# Substitutions in a nanobody directed at an Aphanomyces core-binding domain protein

The target was a core-binding (CB) domain-containing protein from Aphanomyces, possibly a single domain of it.

Target sequence: MSDLRDFTIETARRNRISASTRQGYTSGINQVVKWAKLVGKNHLVMFNSVDQSTVTLNLQVFLYSDFLDFIVWAVRQKSVQVGTLNSYRSAVKSLYKDQNIDLPEEYDTEMKTIFSGIRKTVAQNLQSGDKDYTGEFVIA

Starting nanobody, numbered sequentially along the chain: QVQLQESGGGLVQAGGSLRLSCAVSGITVSKAYLYWYRQAPGKQRELVAIITTSGVKFYADSAKGRFTISRDNTKNTVYLQMDNLKPEDTAVYYCNAKLGREKYWGQGTQVTVSS

Computed backbone of the complex, before any changes:
Amino acid sequence: MSDLRDFTIETARRNRISASTRQGYTSGINQVVKWAKLVGKNHLVMFNSVDQSTVTLNLQVFLYSDFLDFIVWAVRQKSVQVGTLNSYRSAVKSLYKDQNIDLPEEYDTEMKTIFSGIRKTVAQNLQSGDKDYTGEFVIA
Amino acid sequence: QVQLQESGGGLVQAGGSLRLSCAVSGITVSKAYLYWYRQAPGKQRELVAIITTSGVKFYADSAKGRFTISRDNTKNTVYLQMDNLKPEDTAVYYCNAKLGREKYWGQGTQVTVSS
């Protein structure tokens, strides 16, 4: 049970979802952080304000285009199931709420068509055995 | 000042081709995510194609295999080659660039495909 001295507007925002849901979102954010470090984008990472022993994304500098680059990277890993991409989107959207930063509109408008298109492209490549990820994806 | 100016639209018969151009000034196209959108009367604006800074391309399902997005960094210009056009491709086509947090739009060019 949380101590009242730990109550802040920030912690109230975090408590809007269940602990098990937050744990799942944390796993998704850790994958984005892993990618950011791997590709040399350490400026996208910051210490977690609630648990400073861990890191999270700095949404003041993290762009929608950075998320799209992460998604392309994740799909190219081939070990990532397409259903996991929705988990990444949900985790990042939840993080925007945690940090009280307005969600870029592309997450609700553009992302759905991009994910639908990525699913279709991955399914077609698995069926044909074609490694056609290098230059082109279907959006919708 | 950043400007995006589309050209190359017009009236074409079904099965025909058009090449849209988007002349960009004030930013460098190689450093931006570049988009083509379209909007038919009474419909929501829809994404047609993206070219990323690394040259990765995304296409709407309705466009894949028929449309090609490209850029010419020396002319600072983005293109949409549209082949095998259909009446449902009739729309105003918009060029869009995202650089950092900034978003830039062109004025649009009309494409009309008659049957």

All structures and binding outcomes described here were computed from models of the complex, not measured.

## 1. Y33F + Y35S + F58A

In the starting nanobody, Y33 of CDR1 lay against target S65, L68 and D69, hydrogen bonding to D69, while Y35 grazed target Y64 and E110. F58 of CDR2 sat among hydrophobic target residues V72, I114, I118, F137 and I139. Predicted affinity decreased, and the starting design remained the parent sequence. No reliable pose emerged, but losing a hydroxyl and a well-packed ring could each have contributed.

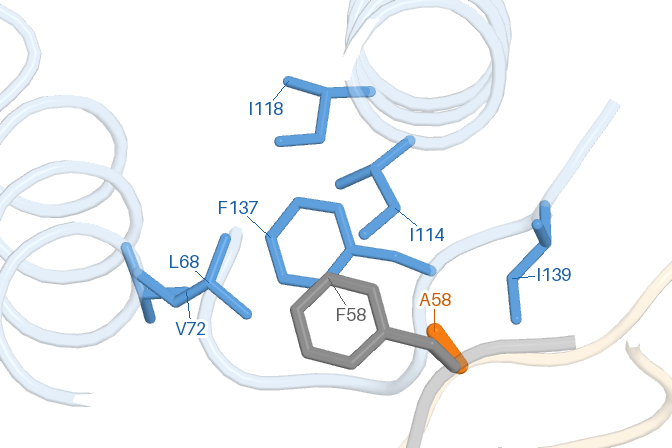
F58A, with the old side chain in gray, the new in orange, and target residues including V72, I114 and F137 in blue. Only one of the repeated predictions is pictured each time, with dashes for its possible hydrogen bonds; the text counts only contacts that most of the models share.

## 2. S54D + F58I + K98R

S54 of CDR2 had no lasting contact, F58 occupied the hydrophobic patch, and K98 of CDR3 formed salt bridges with target E106 and E110. The variant came out ahead in the prediction and became the parent sequence. I58 retained contact with target F137 and I139, while D54 found no steady partner. R98 kept both bridges and also packed against target E106. Its broad guanidinium group may suit this acidic pair, although no substitution was tested alone.

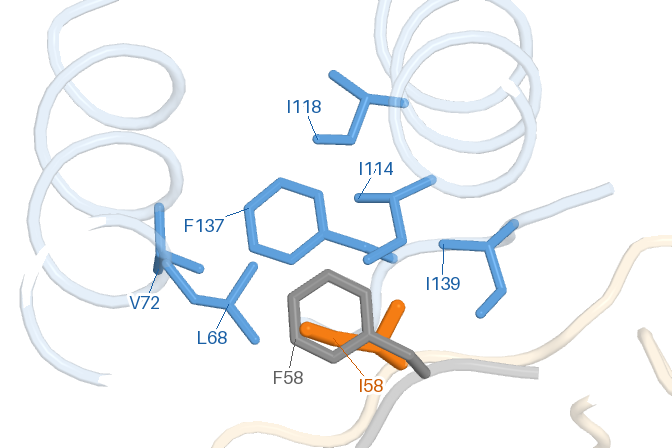
F58I beside target V72, I114, F137 and I139.

## 3. Y35H + K57G + G100N

Y35 brushed target Y64, L68 and E110, as G100 of CDR3 did target L63. K57 of CDR2 rested on target E136 and paired its backbone with that of F137. The predicted effect was negative. The model could not place the variant confidently, though a flexible glycine might have loosened the backbone pairing.

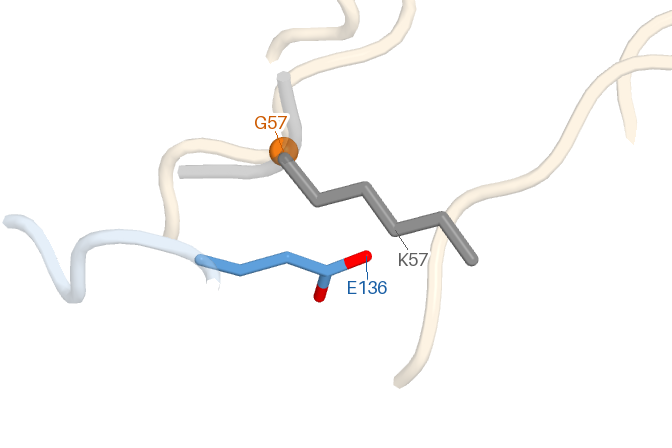
K57G next to target E136.

## 4. Y35K + R98H + R101I

Y35 made only light contact, whereas R98 bridged target E106 and E110. R101 of CDR3 hydrogen bonded to the target backbone at L59 and Q60 and leaned on L63. By the model, this variant was far less likely to bind. Its pose was unresolved, but mostly uncharged histidine and nonpolar isoleucine would be poor replacements for the arginines' polar interactions.

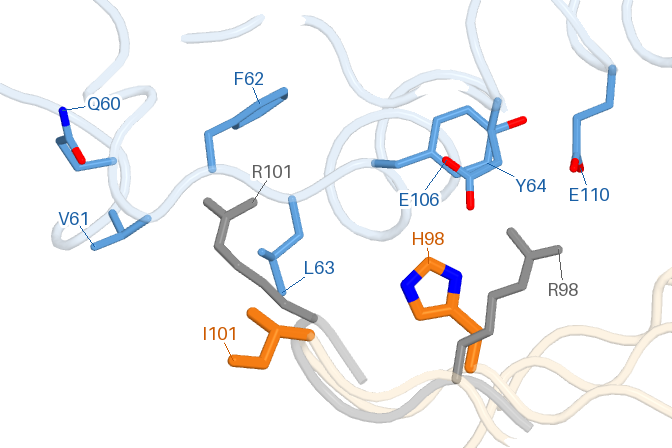
R101I and R98H with target Q60, L63, E106 and E110.

## 5. I50Q + V56N + Y59V

Within CDR2, I50 touched target I114, V56 touched target V72 and F137, and Y59 shared backbone hydrogen bonds with target F137 and I139. The substitutions were predicted to destabilize the complex greatly. No dependable structure resulted. Placing two polar amides against hydrophobic side chains probably carried a cost, since they would shed water without gaining hydrogen-bond partners.

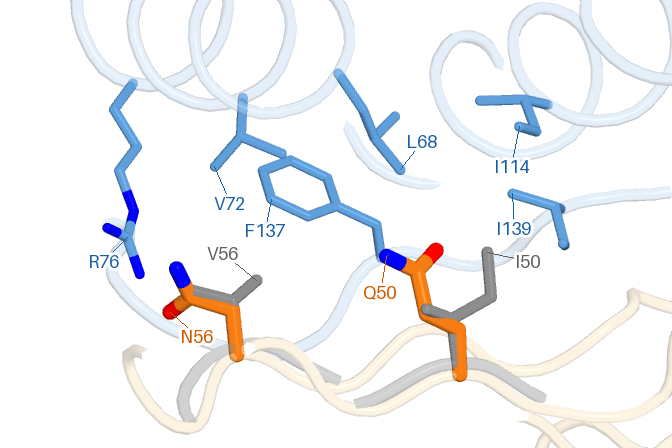
V56N and I50Q, laid onto the earlier design's pose, near target V72, I114 and F137.

## 6. Y33R + K57P + K103R

Y33 packed against target S65, L68 and D69, with hydrogen bonds to D69 and the S65 backbone. K57 paired with the backbone of target F137, and K103 of CDR3 bridged target E105 and E106. Predicted affinity fell sharply, with no trustworthy pose. Proline lacks the amide hydrogen used in backbone pairing, and arginine may have failed to reproduce the tyrosine's flat packing.

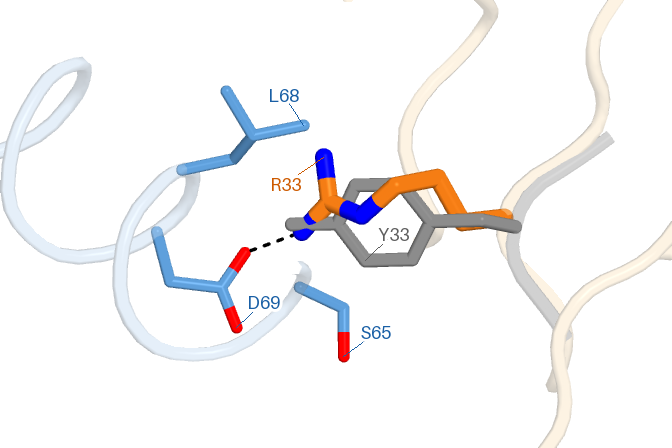
Y33R facing target S65, L68 and D69.

## 7. I58P + R98S + R101F

I58 lay on target F137 and I139, R98 engaged the target's glutamate pair, and R101 bonded to the target backbone at L59 and Q60. This round came out far behind in the prediction. The new contacts were uncertain, but two positive charges had gone, and proline may have distorted the CDR2 strand.

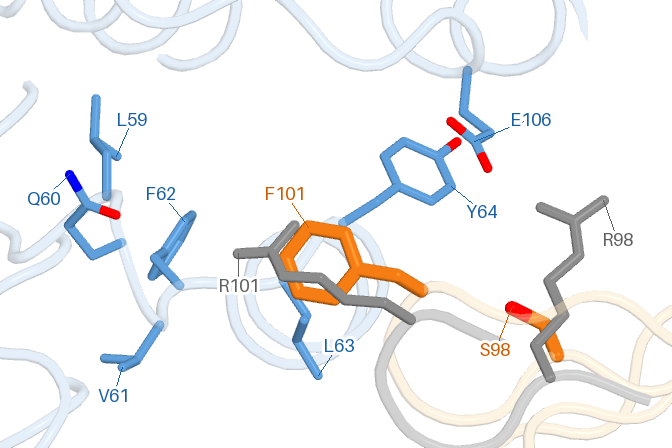
R101F and R98S near target Q60, L63 and E106.

## 8. Y33N + I58V + G100L

Y33 covered target S65, L68 and D69, I58 met target F137 and I139, and G100 just reached target L63. The predicted effect was strongly negative. Without a settled pose the cause remained open: smaller residues at 33 and 58 might have left gaps, or leucine might have strained a turn that favored glycine.

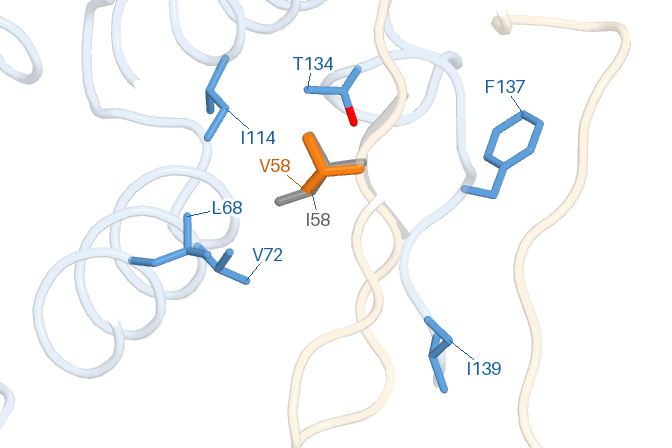
I58V among target L68, I114, F137 and I139.

## 9. V56F + I58N + R98H

V56 contacted target V72 and F137, I58 contacted target F137 and I139, and R98 paired with target E106 and E110. The model rated binding much less likely and found no convincing arrangement. Crowding at 56, polarity at 58 and lost charge at 98 were all plausible causes.

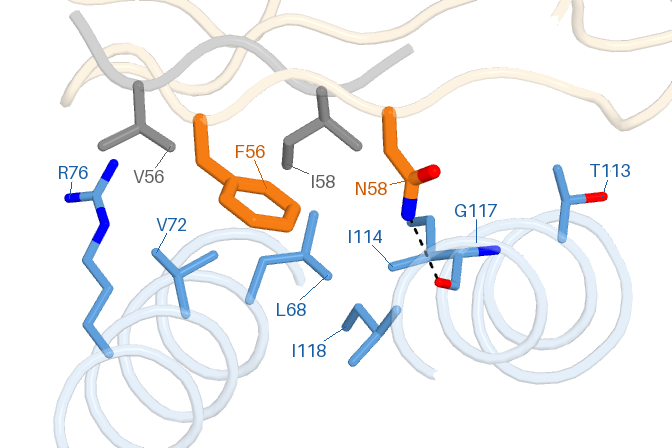
I58N and V56F with target L68, V72, R76 and I114.

## 10. T28S + T53P + V56A

Neither T28 of CDR1 nor T53 of CDR2 touched the target consistently, while V56 packed against target V72 and F137. Predicted affinity increased greatly, and all three substitutions entered the parent sequence.

S28 and P53 still lacked steady contacts, and A56 kept only target V72. Elsewhere, target L68 lost binder Y33 and gained I50. I58 now lay on target L68 and I114, D54 formed a salt bridge with target R76, and Y35 hydrogen bonded to target E110. Proline may have stiffened CDR2 in a better-fitting shape, but its contribution was not isolated.

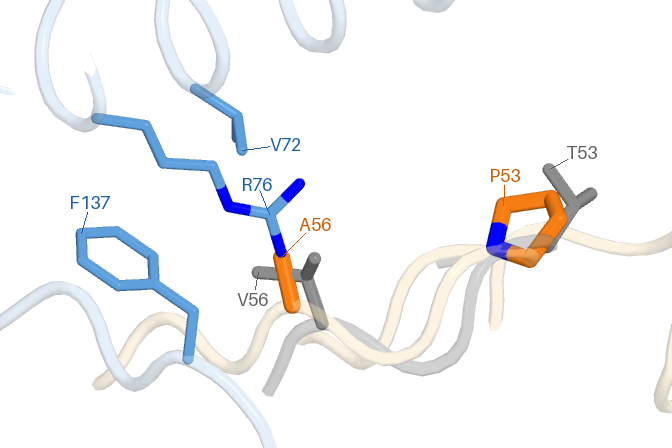
V56A and T53P with target V72, R76 and F137.

## 11. I50V + I58R + Y59M

In the new parent sequence, I50 and I58 both pressed against target L68 and I114, and Y59 lay along target V138 and A140. A large destabilization of the complex was predicted. The variant could not be positioned reliably. A charge in the hydrophobic cluster was a likely liability, perhaps compounded by reduced packing at 50 and 59.

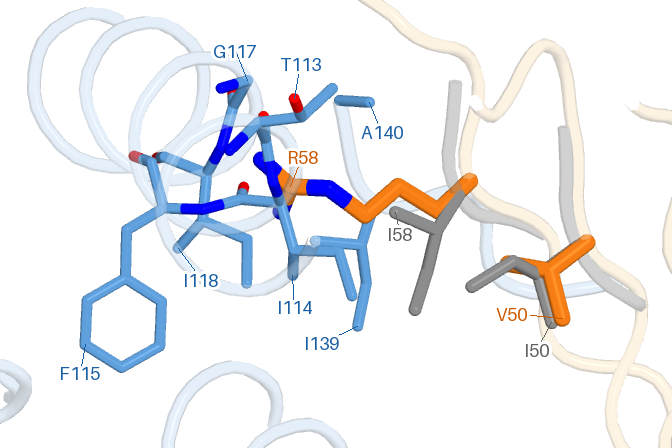
I58R and I50V, laid onto the earlier design's pose, near target I114, I118 and I139.

## 12. Y35F + K57P + K103T

Y35 hydrogen bonded to target E110, and K103 bridged target E106. K57 had a salt bridge to target E136 and backbone bonds to F137 and I139. The prediction put this variant far behind.

The pose shifted and those bonds disappeared, with P57 instead making a backbone hydrogen bond to target T121. I50 left target L68, A56 left target V72, and R98 lost its bridge to target E110. New packing by binder Y37 and R98 apparently could not compensate, and proline's disruption of strand pairing may have prompted the shift.

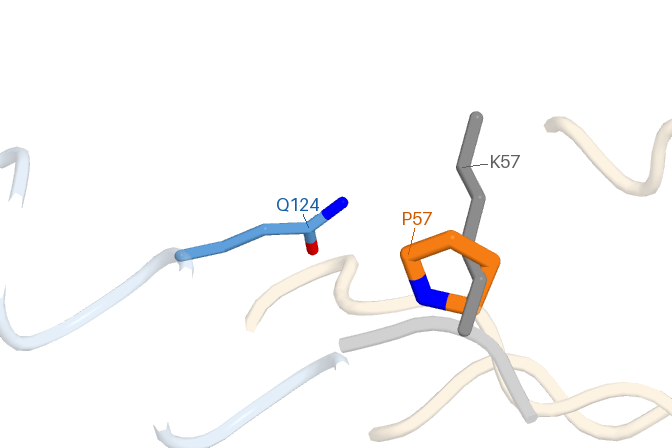
K57P near target Q124, with the old binder laid onto the new pose.

## 13. Y33S + D54S + R101A

Y33 touched target S65 and bonded to D69, D54 bridged target R76, and R101 held the target's Q60 backbone and L63. Predicted affinity dropped steeply. In a shifted pose, S33 scarcely reached target S65, A101 had no stable contact, and framework D61 lost its hydrogen bond to target S116. S54 and T52 bonded to target D69, and K103 gained a bridge to target E105, but these seemingly did not replace what the larger or charged side chains had supplied.

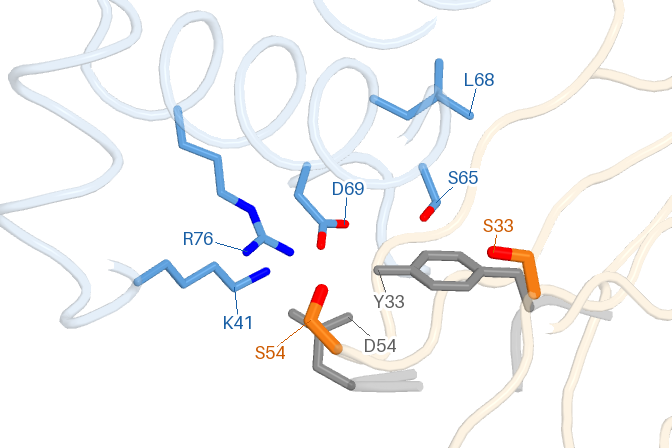
Y33S and D54S with target S65, D69 and R76.

## 14. T52S + D54E + R101W

T52 of CDR2 skimmed target L68 and D69, D54 paired with target R76, and R101 engaged target Q60 and L63. The predicted effect was negative and large. S52 made no steady contact, and W101 packed against target V61 and L63 without the backbone bond. E54 lay near target D69 instead of bridging R76, suggesting that a longer acid had exchanged attraction for repulsion. Y35 also lost its bond to target E110 and I50 its contact with L68, although D61 gained a bridge to target K120.

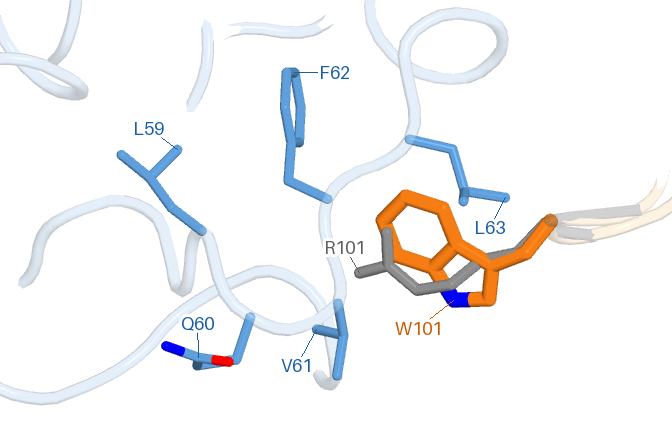
R101W beside target Q60, V61 and L63.

## 15. Y33L + A56W + K57R

Y33 bonded to target D69, A56 sat against target V72, and K57 engaged target E136, F137 and I139. Binding became far less likely in the model, which gave no clear pose. Leucine cannot supply the tyrosine's hydrogen bond, and tryptophan may have been too bulky for position 56.

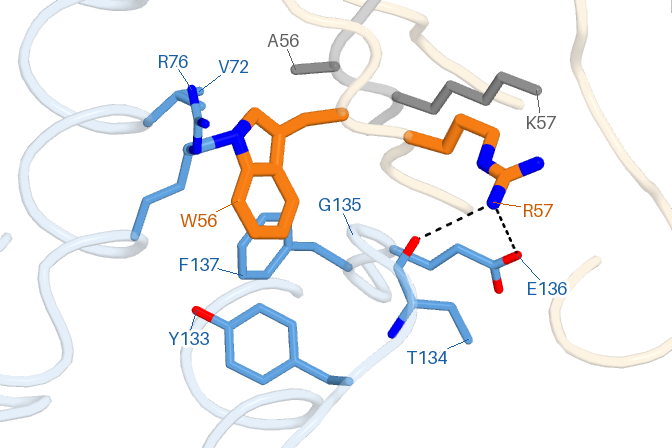
A56W and K57R with target V72, R76, E136 and F137.

## 16. A56V + K57T + L99Y

A56 touched target V72, K57 held its salt bridge and backbone bonds to the target's C-terminal segment, and L99 of CDR3 had no regular partner. Predicted affinity was essentially unchanged, and the parent sequence was kept.

V56 packed against target V72 and F137, T57 only brushed target E136 and F137, and Y35 lost its bond to target E110. Either the added packing offset these losses or the lost bonds mattered little. The tolerated return of valine also cautioned against crediting round 10 to V56A alone.

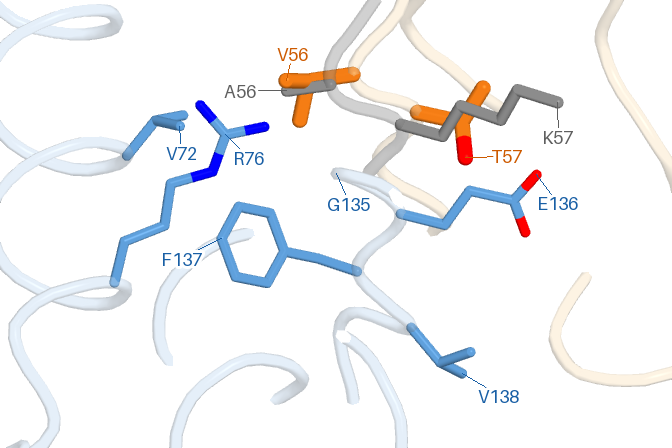
K57T and A56V near target V72, E136 and F137.

## 17. Y35I + G100Y + R101Y

Y35 bonded to target E110, G100 lightly met target L63, and R101 contacted both L63 and the Q60 backbone. The combination was predicted to destabilize the complex severely, and its geometry was undetermined. Adjacent tyrosines may have crowded CDR3 while removing the arginine's backbone interaction.

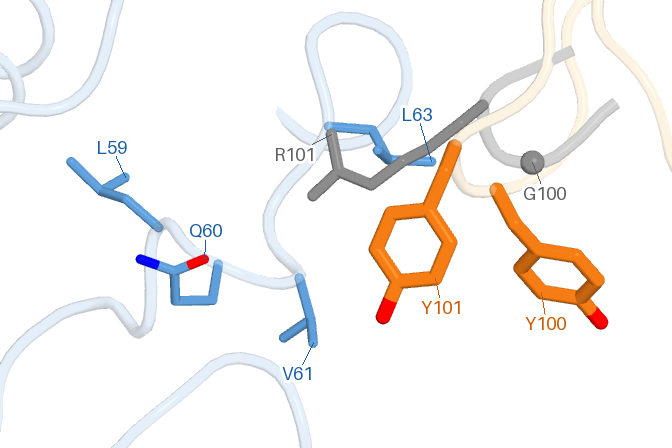
R101Y and G100Y beside target Q60, V61 and L63.

## The resulting design and the target's preferences

The best design arose in round 10 and carried T28S + T53P + S54D + V56A + F58I + K98R. It came out far ahead of the start in the prediction, with moderate confidence in its modeled interface.

Final sequence: QVQLQESGGGLVQAGGSLRLSCAVSGISVSKAYLYWYRQAPGKQRELVAIITPDGAKIYADSAKGRFTISRDNTKNTVYLQMDNLKPEDTAVYYCNARLGREKYWGQGTQVTVSS

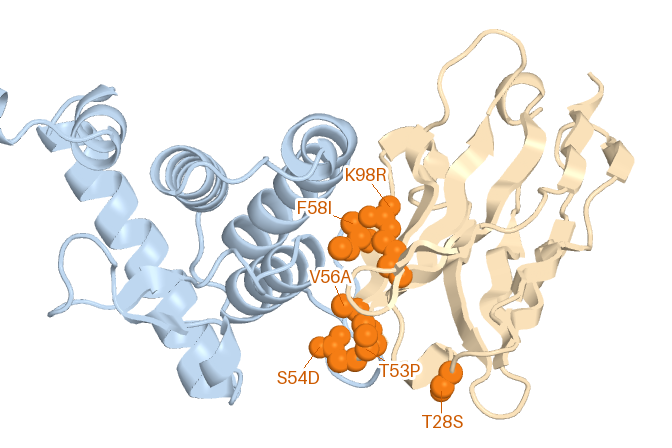
The final complex, with the target in pale blue, the binder in pale orange, and side chains differing from the start as orange spheres.

Because substitutions always came in threes, preferences at single positions remain inferences. The predictions favored a compact hydrophobic center: binder I50 and I58 against target L68 and I114, framework L47 also on I114, and alanine or valine at 56 against target V72. Alongside it, binder K57 and Y59 followed the target segment from E136 to A140, although threonine was tolerated at 57 in one combination.

Around this center, the favored side chains were polar and complementary. Tyrosine at 33 bonded to target D69, aspartate at 54 paired with target R76, and arginine at 101 reached the target's Q60 backbone. The target's acidic E106 and E110 were met by positive residues at 98 and 103, supported by the hydroxyls of binder Y35 and Y37.

The predictions disfavored combinations that put polar or charged groups at 50, 56 or 58, large aromatics at 56, or proline at 57 or 58, even though proline was accommodated at 53. They likewise disfavored every variant that replaced binder Y33 or R101 or removed the positive charge at 98.